# Reshaping a minibinder for an HK97 gp10 family phage protein

The starting design is an 81-residue minibinder that holds its target, an HK97 gp10 family phage protein from Nitrobacteraceae, with three helices and a strand.

Target: MADDDLDSDALSDKLEQRLNDVIREQAERLSQAQRAALQSLEQSPDETGHLEESCRVEPGENELEWVVLAGGPLTTTTVREGSGEPYDYADAFEFGTSHQPARPFFYSTYNAMRDDMQKAIEDAISEVLNDD

Starting binder: DDDDDEKEEELLEELIKEIQKPVLFDEDEVEKQFEENKKEFYDYLSGGPPDKPPFLYFALNAAKNTAQARKLIARFLKKIQ

The predicted pose of the binder on its target:
């Protein structure tokens, strides 16, 4: 029947679906902002943009979970300065080492965007809950 | 009639607040993630576990919020019936 009452499970499923979508959207916006922060921090004309390309969003192991990432194969080198051991230069960029200063782009960007992300999530959920 | 409207608004406000909290890390949670990721990296550089260089990450997870939201929704619908 088209006029069946909205039951608890149907509304909850709609809310979960919308929440999943908005969390993914905000994670993707955060990843884009991290790429933009890198552009202002990368000062060598020789940089290839691999760190920017390594910024990504992936689904997590659990439902309603999205993981924001940077680093991986694109940014892993076989040469640590002087040692020859591999390291991920995304980590070195964010945290610094004895050979280079920290140039934070990852966690600091989240702190800068948190209020906007919160508003977007709240608006999306209010829209679901106020819909007929 | 006035009491019913107030209860509905309170339940809606609770739903919104509950859904927001676990998705968004507060400053303490972000600091903890930062320090844990940083420790992982420096442990790797010192030759300990992990065996491979870690990469930067954190997760946004709302499953706990939606479980609580589901309970609040069920209670709300029961009261308006």
């Amino acid at each position: 029947m088209a006029d069946d009452d909205l039951d608890s499970d149907a509304l909850s499923d709609k809310l979960e679906q919308r929440l999943n979508d908005v969390i993914r959207e905000q994670a993707e916006r955060l990843s884009q902002a991290q790429r933009a922060a890198l552009q202002s921090l990368e000062q060598s004309p020789d940089e290839t943009g691999h760190l920017e390309e390594s910024c990504r969003v992936e689904p997590g192991e659990n439902e309603l979970e999205w993981v924001v990432l940077a680093g991986g194969p694109l940014t892993t080198t076989t040469v640590r300065e002087g040692s020859g051991e591999p390291y991920d230069y995304a980590d070195a960029f964010e945290f610094g080492t004895s050979h280079q200063p920290a140039r934070p782009f990852f966690y600091s960007t989240y702190n800068a965007m948190r209020d906007d992300m919160q508003k977007a999530i709240e608006d999306a959920i209010s829209e679901v809950l106020n819909d007929d | 009639d006035d009491d019913d409207d107030e209860k509905e608004e309170e339940l809606l406000e609770e739903l919104i607040k509950e859904i927001q909290k676990p998705v968004l890390f507060d400053e303490d949670e972000v600091e903890k993630q930062f320090e844990e990721n940083k420790k992982e990296f420096y442990d790797y550089l010192s030759g300990g576990p992990p065996d491979k260089p870690p990469f930067l990450y954190f997760a946004l997870n709302a499953a706990k919020n939606t479980a609580q939201a589901r309970k609040l929704i069920a209670r709300f619908l029961k009261k308006i019936q």

The binder's strand pairs with the target's backbone from Leu64 to Ala70. Its first helix lies along the target's C-terminal helix, its second covers a patch around target Phe95, and its third meets the target's acidic N-terminal region.

All structures and outcomes here are a model's predictions, untested by experiment. Each candidate is built on and compared with the template, the best design so far, and its changes carry forward only if it scores higher.

## What does Y44M do in the second helix?

It scores below the template. Binder Tyr44 rests against target Pro86 and Tyr87 and hydrogen-bonds to the backbone of Pro86. Methionine keeps only the Tyr87 contact. With neither a ring nor a hydroxyl, it probably holds this target loop less well.

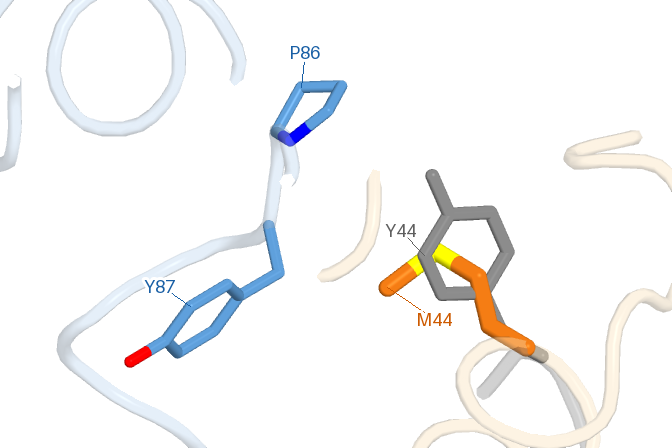
Y44M beside target Pro86 and Tyr87, with the old side chain in gray, the new one in orange and target residues in blue. Dashes in these pictures mark polar contacts in a single prediction; the text follows the consensus of the predictions, so the two can differ.

## How does N61R fare on the strand?

The change is predicted to weaken binding. Binder Asn61 hydrogen-bonds to target Glu65. Arginine might seem a natural partner for that acid, but it only lies against it, forming no hydrogen bond or salt bridge. The shorter amide appears to suit the spacing better.

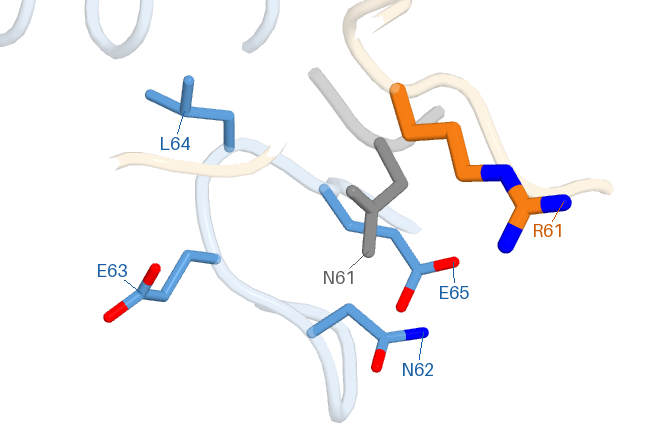
N61R with target Asn62, Glu63, Leu64 and Glu65.

## What comes of L12W, Q33W and Y42I?

This candidate is far less likely to bind, by the model. In the template, binder Leu12 on the first helix and Gln33 on the second only graze the target, while Tyr42 hydrogen-bonds to the backbone of target Phe95 and Gly96. Isoleucine's side chain cannot make those bonds, and the tryptophans add bulk. The model cannot place this binder reliably, so the cause stays open.

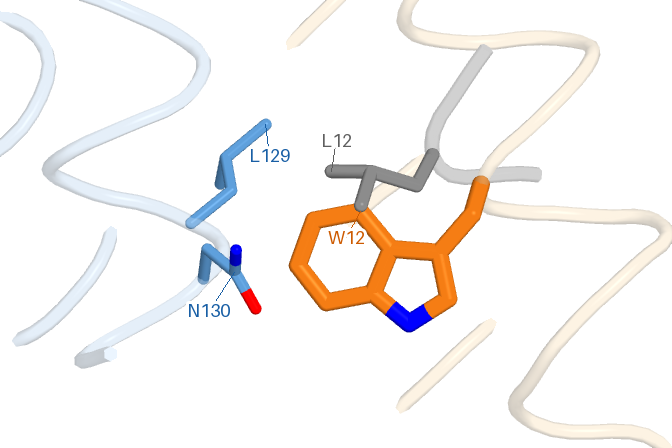
L12W near target Leu129 and Asn130.

## How do F25M, L56F and F58M work together?

They score below the template. On the strand, binder Leu56 sits among target Ala90, Glu94, Phe95, Phe105 and Phe106 and pairs with the backbone of Ala70. Phenylalanine gives all that up and touches Asp91, perhaps because its ring does not fit.

Binder Met58 loses the backbone bond to target Val68 and the contact with Tyr110. In the loop after the first helix, binder Met25 keeps a backbone bond to Tyr110 but no longer leans on it. Poorer strand pairing is a plausible cause, though no change is tested alone.

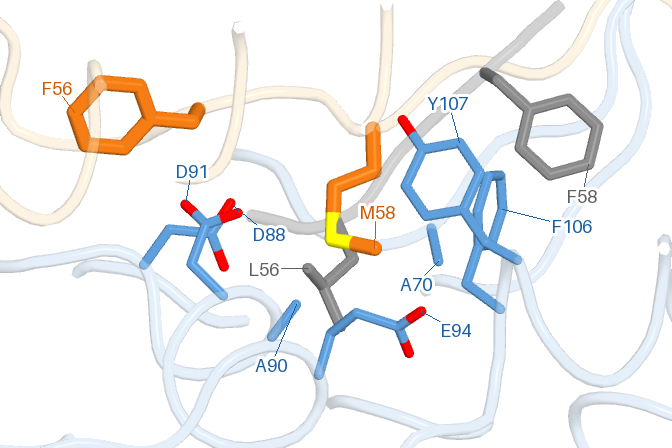
L56F and F58M near target Ala70, Asp91, Phe106 and Tyr107, with the old binder laid onto the new pose.

## What happens with I19L, F55Y and F58D?

Predicted binding weakens sharply, and no dependable complex emerges. In the template, binder Ile19 touches target Ile125, binder Phe55 covers target Leu69, Gly71 and Gly72, and binder Phe58 meets target Phe106, Tyr107 and Tyr110. Burying a charged aspartate among those rings should be costly, which makes F58D the likeliest suspect, although its effect is not isolated.

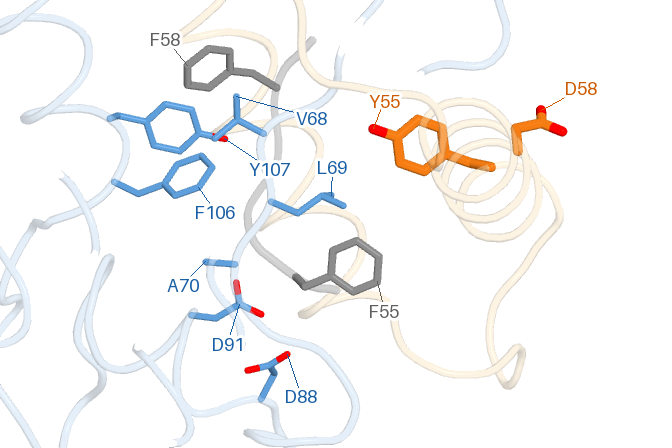
F55Y and F58D laid onto the earlier pose, near target Leu69, Phe106 and Tyr107.

## How does the second helix take F41E?

The candidate scores far below the template. Binder Phe41 lies across target Asp91, Ala92, Phe95 and Thr97, whereas the glutamate version cannot be placed with confidence. The change removes a broad nonpolar surface and would put a negative charge near Asp91. Either could explain the drop.

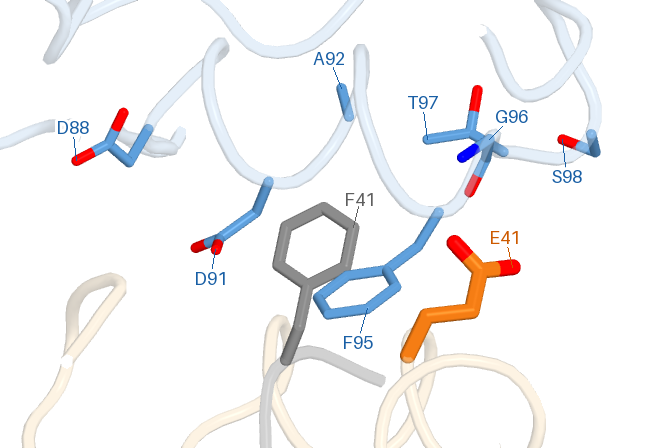
F41E laid onto the earlier pose, among target Asp91, Ala92, Phe95 and Thr97.

## What comes of I19L, F25I and F58I?

Together they are predicted to strengthen binding, and this candidate becomes the template. Where binder Ile19 touches only target Ile125, leucine also reaches target Leu15 and Leu129. Binder residue 25 leaves target Tyr110 and Arg114 to settle against Met117 and Ile121, with a backbone hydrogen bond to Gln118. Nearby, binder Val23 picks up target Leu19 and Ile125.

On the strand, binder Ile58 preserves both the backbone bond to target Val68 and phenylalanine's aromatic neighbours. The gain may come from closer hydrophobic packing against the target's helices, but the credit belongs to the set.

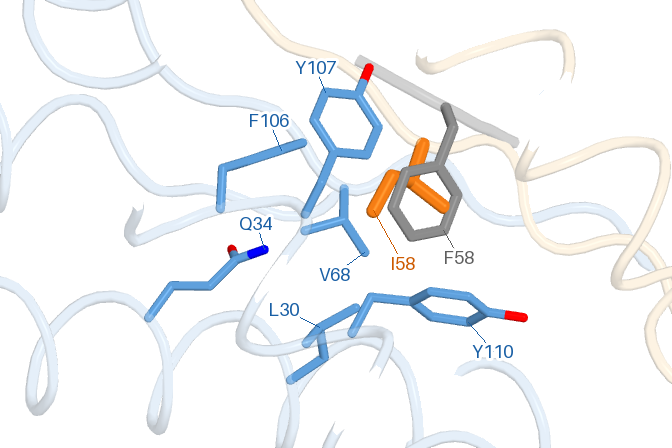
F58I among target Val68, Phe106, Tyr107 and Tyr110.

## What does I73L do in the third helix?

By the model, it makes binding far less likely. Both side chains touch target Leu11 and Ser12, so the local contacts do not explain the result. Farther away, binder Leu19 loses target Leu129, and binder Val23 loses target Leu19 and Ile125. Leucine's different branching may disturb how the helices sit together.

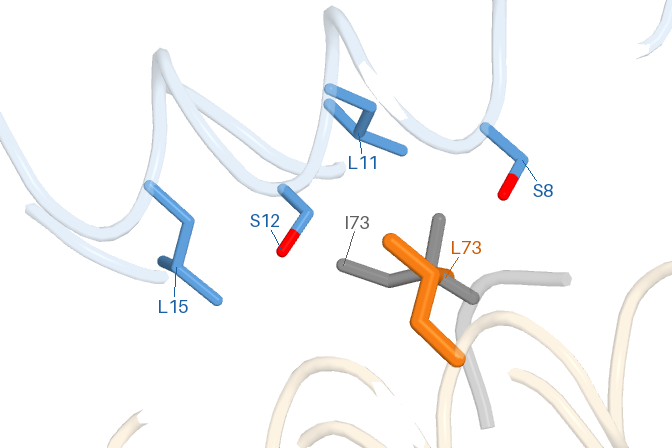
I73L with target Ser8, Leu11, Ser12 and Leu15.

## How do L19V, P54R and R70F fare?

The combination scores below the template. Binder Arg70, in the third helix, forms salt bridges with target Asp9, Asp13 and Glu16. Phenylalanine trades them for packing against target Leu15, Glu16, Leu19 and Ile125, and the binder shifts. The shorter binder Val19 hardly reaches target Ile125, while Arg54, in the loop before the binder's strand, gains a salt bridge to target Asp91. The new contacts apparently do not repay the losses.

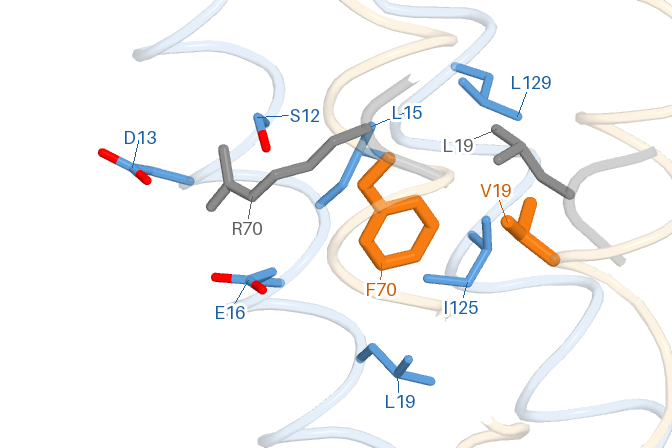
R70F and L19V near target Asp13, Glu16, Leu19 and Ile125.

## What is the effect of A62K, just past the strand?

Binding is predicted to weaken. Binder Ala62 tucks against target Ile23 and pairs with the backbone of Leu64, while lysine finds no consistent partner. A long, charged side chain probably fits poorly where a methyl group lets the backbones meet.

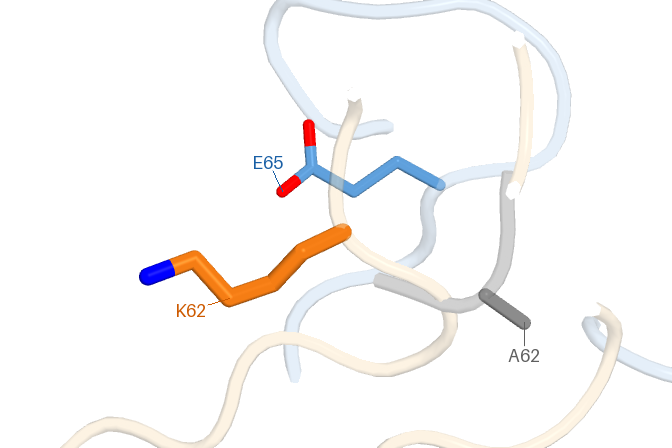
A62K near target Glu65, with the old binder laid onto the new pose.

## How does the strand take I58W?

This candidate scores far below the template. Tryptophan keeps the backbone bond to target Val68 and the contacts with Phe106 and Tyr110, but loses Tyr107. Binder Leu19 and Val23 also lose contacts with the target's helices. The starting design accommodates phenylalanine here, so the larger double ring is a likelier problem than aromatic character itself.

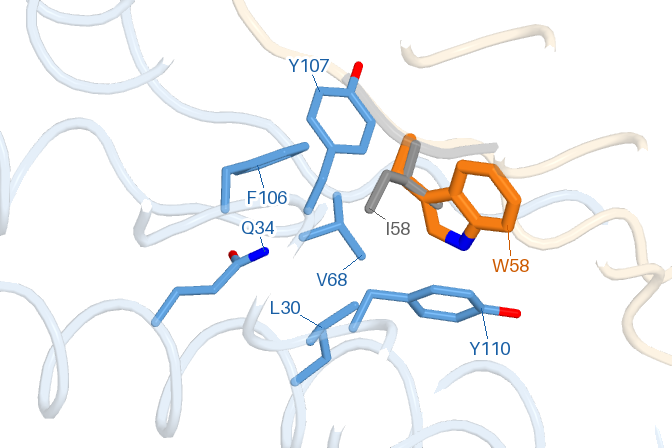
I58W among target Val68, Phe106, Tyr107 and Tyr110.

## What happens with L56I, I58Y and R70E?

The model finds this candidate much less likely to bind. Binder Ile56 stays paired with target Ala70 but loses leucine's contacts with Ala90 and Asp91. Binder Tyr58 adds contacts, including target Leu30 and a hydrogen bond to Gln34. Binder Glu70 gives up arginine's salt bridges and sits close to target Glu16. Repulsion between those acids is a plausible contributor, though the strand changes may share the blame.

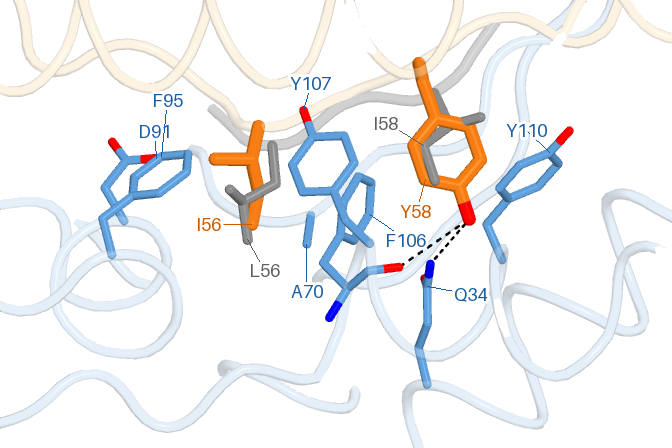
L56I and I58Y with target Gln34, Ala70, Phe95 and Phe106.

## What does I25H do in the loop after the first helix?

It is predicted to weaken binding. Binder Ile25 nestles against target Met117 and Ile121 and bonds through its backbone to Gln118. Histidine turns to target Tyr110 instead, much as the original phenylalanine does. This single change suggests that a branched, nonpolar side chain seats the loop better than a polar ring.

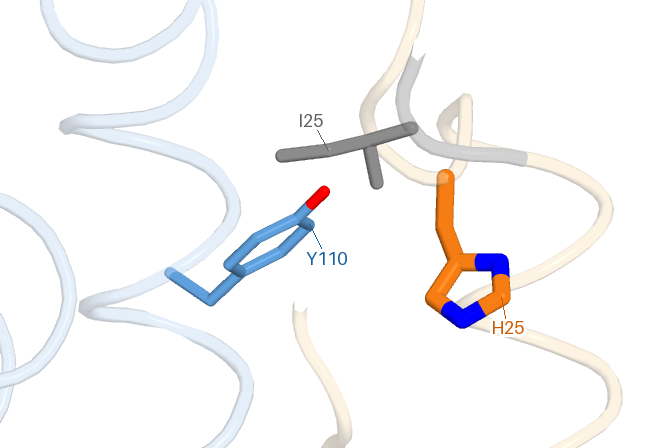
I25H beside target Tyr110, with the old binder laid onto the new pose.

## How does Q81Y fare at the binder's C-terminus?

It scores below the template. Glutamine only brushes target Asp4 and Asp7, and tyrosine is just as marginal against Asp4 and Leu6. Elsewhere, binder Leu24 loses target Glu122, but the contacts offer no clear explanation.

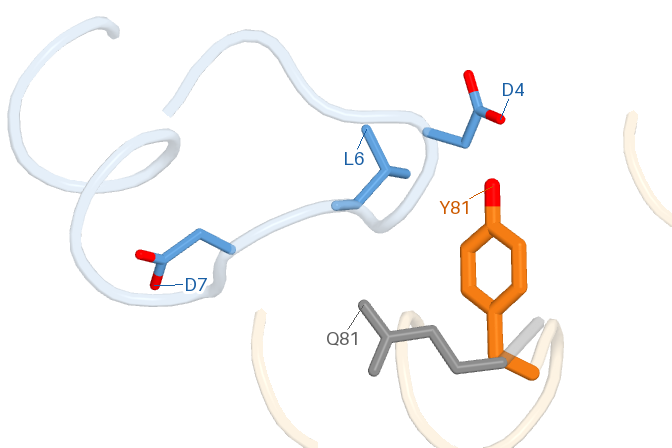
Q81Y near target Asp4, Leu6 and Asp7.

## How do F41V, P54R and I58V work together?

They make binding far less likely, according to the model, which finds no reliable placement. The valines shrink two hydrophobic side chains at once: binder Phe41 over target Phe95, and binder Ile58 against target Phe106, Tyr107 and Tyr110. Removing binder Pro54 may also loosen its loop. The result agrees with F41E in suggesting that the ring matters, without singling it out.

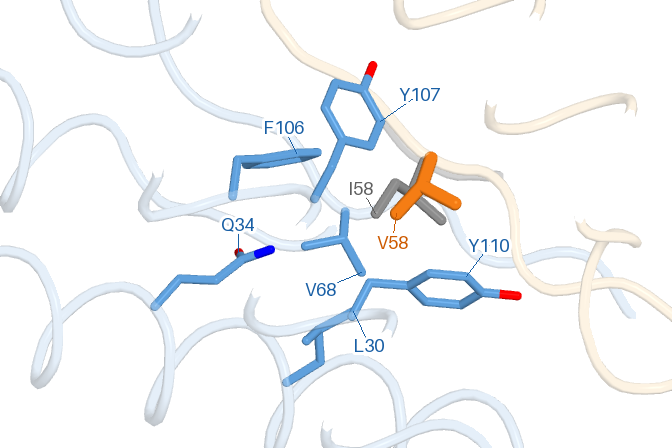
I58V among target Val68, Phe106, Tyr107 and Tyr110.

## What comes of V30H, A59I and A63Q?

The trio scores far below the template. In the second helix, binder His30 keeps valine's contact with target Tyr110. On the strand, binder Ile59 keeps target Glu65 and adds Val67. Just beyond, binder Gln63 exchanges target Leu64 for Asn62 and a hydrogen bond to the backbone of Glu63.

These contacts do not account for the drop. The cost may lie around the first helix, where binder Ile16 and Leu19 both lose target Leu129.

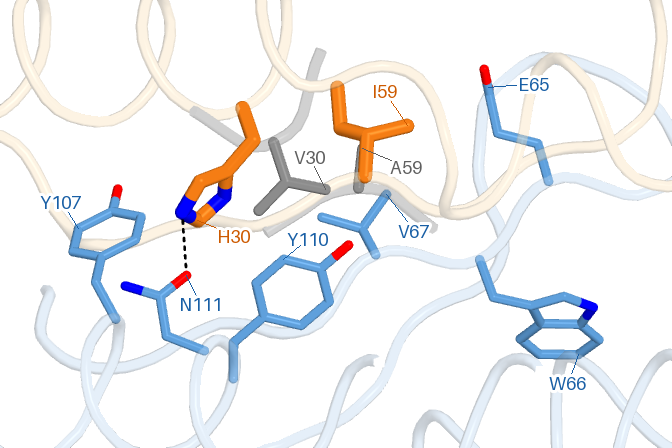
A59I and V30H with target Glu65, Val67 and Tyr110.

## What does L24R do in the loop after the first helix?

It scores above the template and is kept. Binder Leu24 lies against target Ile121 and Glu122, whereas arginine merely grazes Gln118 and forms no salt bridge. Elsewhere, binder Tyr44 gains target Tyr87, and binder Leu60 gains target Tyr110. A positive charge may help between two acidic proteins, but the direct contacts do not explain the gain.

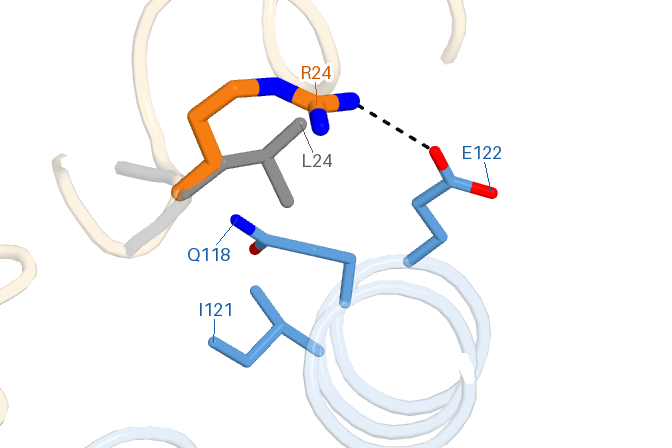
L24R near target Gln118, Ile121 and Glu122.

## The design with I19L, L24R, F25I and F58I

The best design carries these four changes. It scores far above the starting binder, and the model is confident in its interface.

Final binder: DDDDDEKEEELLEELIKELQKPVRIDEDEVEKQFEENKKEFYDYLSGGPPDKPPFLYIALNAAKNTAQARKLIARFLKKIQ

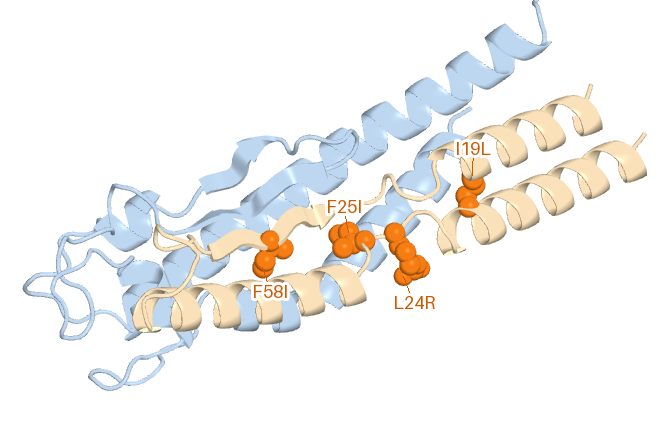
The whole final complex, with the target in pale blue, the binder in pale orange and the side chains changed from the start as orange spheres.

## What this target wants from a binder

The predictions favor a strand whose backbone pairs with the target at binder positions 56, 58, 60 and 62. Leu56 and Ile58 supply medium-sized hydrophobic side chains for the aromatic patch around target Phe106. Binder position 61 suits a short hydrogen-bonding residue, and position 62 a small one. Tryptophan at 58, arginine at 61 and lysine at 62 are best avoided.

On the binder's second helix, the model prefers Phe41 over the target's Phe95 patch and Tyr44 bonded to the backbone of target Pro86. On the third, it favors Arg70 facing the target's Asp9, Asp13 and Glu16, although that evidence comes from combined changes. Candidates with an acid at binder position 41, 58 or 70 all score far lower, and even leucine is a poor substitute for Ile73.

Along the target's C-terminal helix, the predictions favor aliphatic packing from binder Ile16, Leu19, Val23 and Ile25, with arginine at the lightly engaged position 24. Several low-scoring candidates lose part of this packing through changes far away in the sequence, so a new local contact is worth weighing against what the rest of the interface gives up.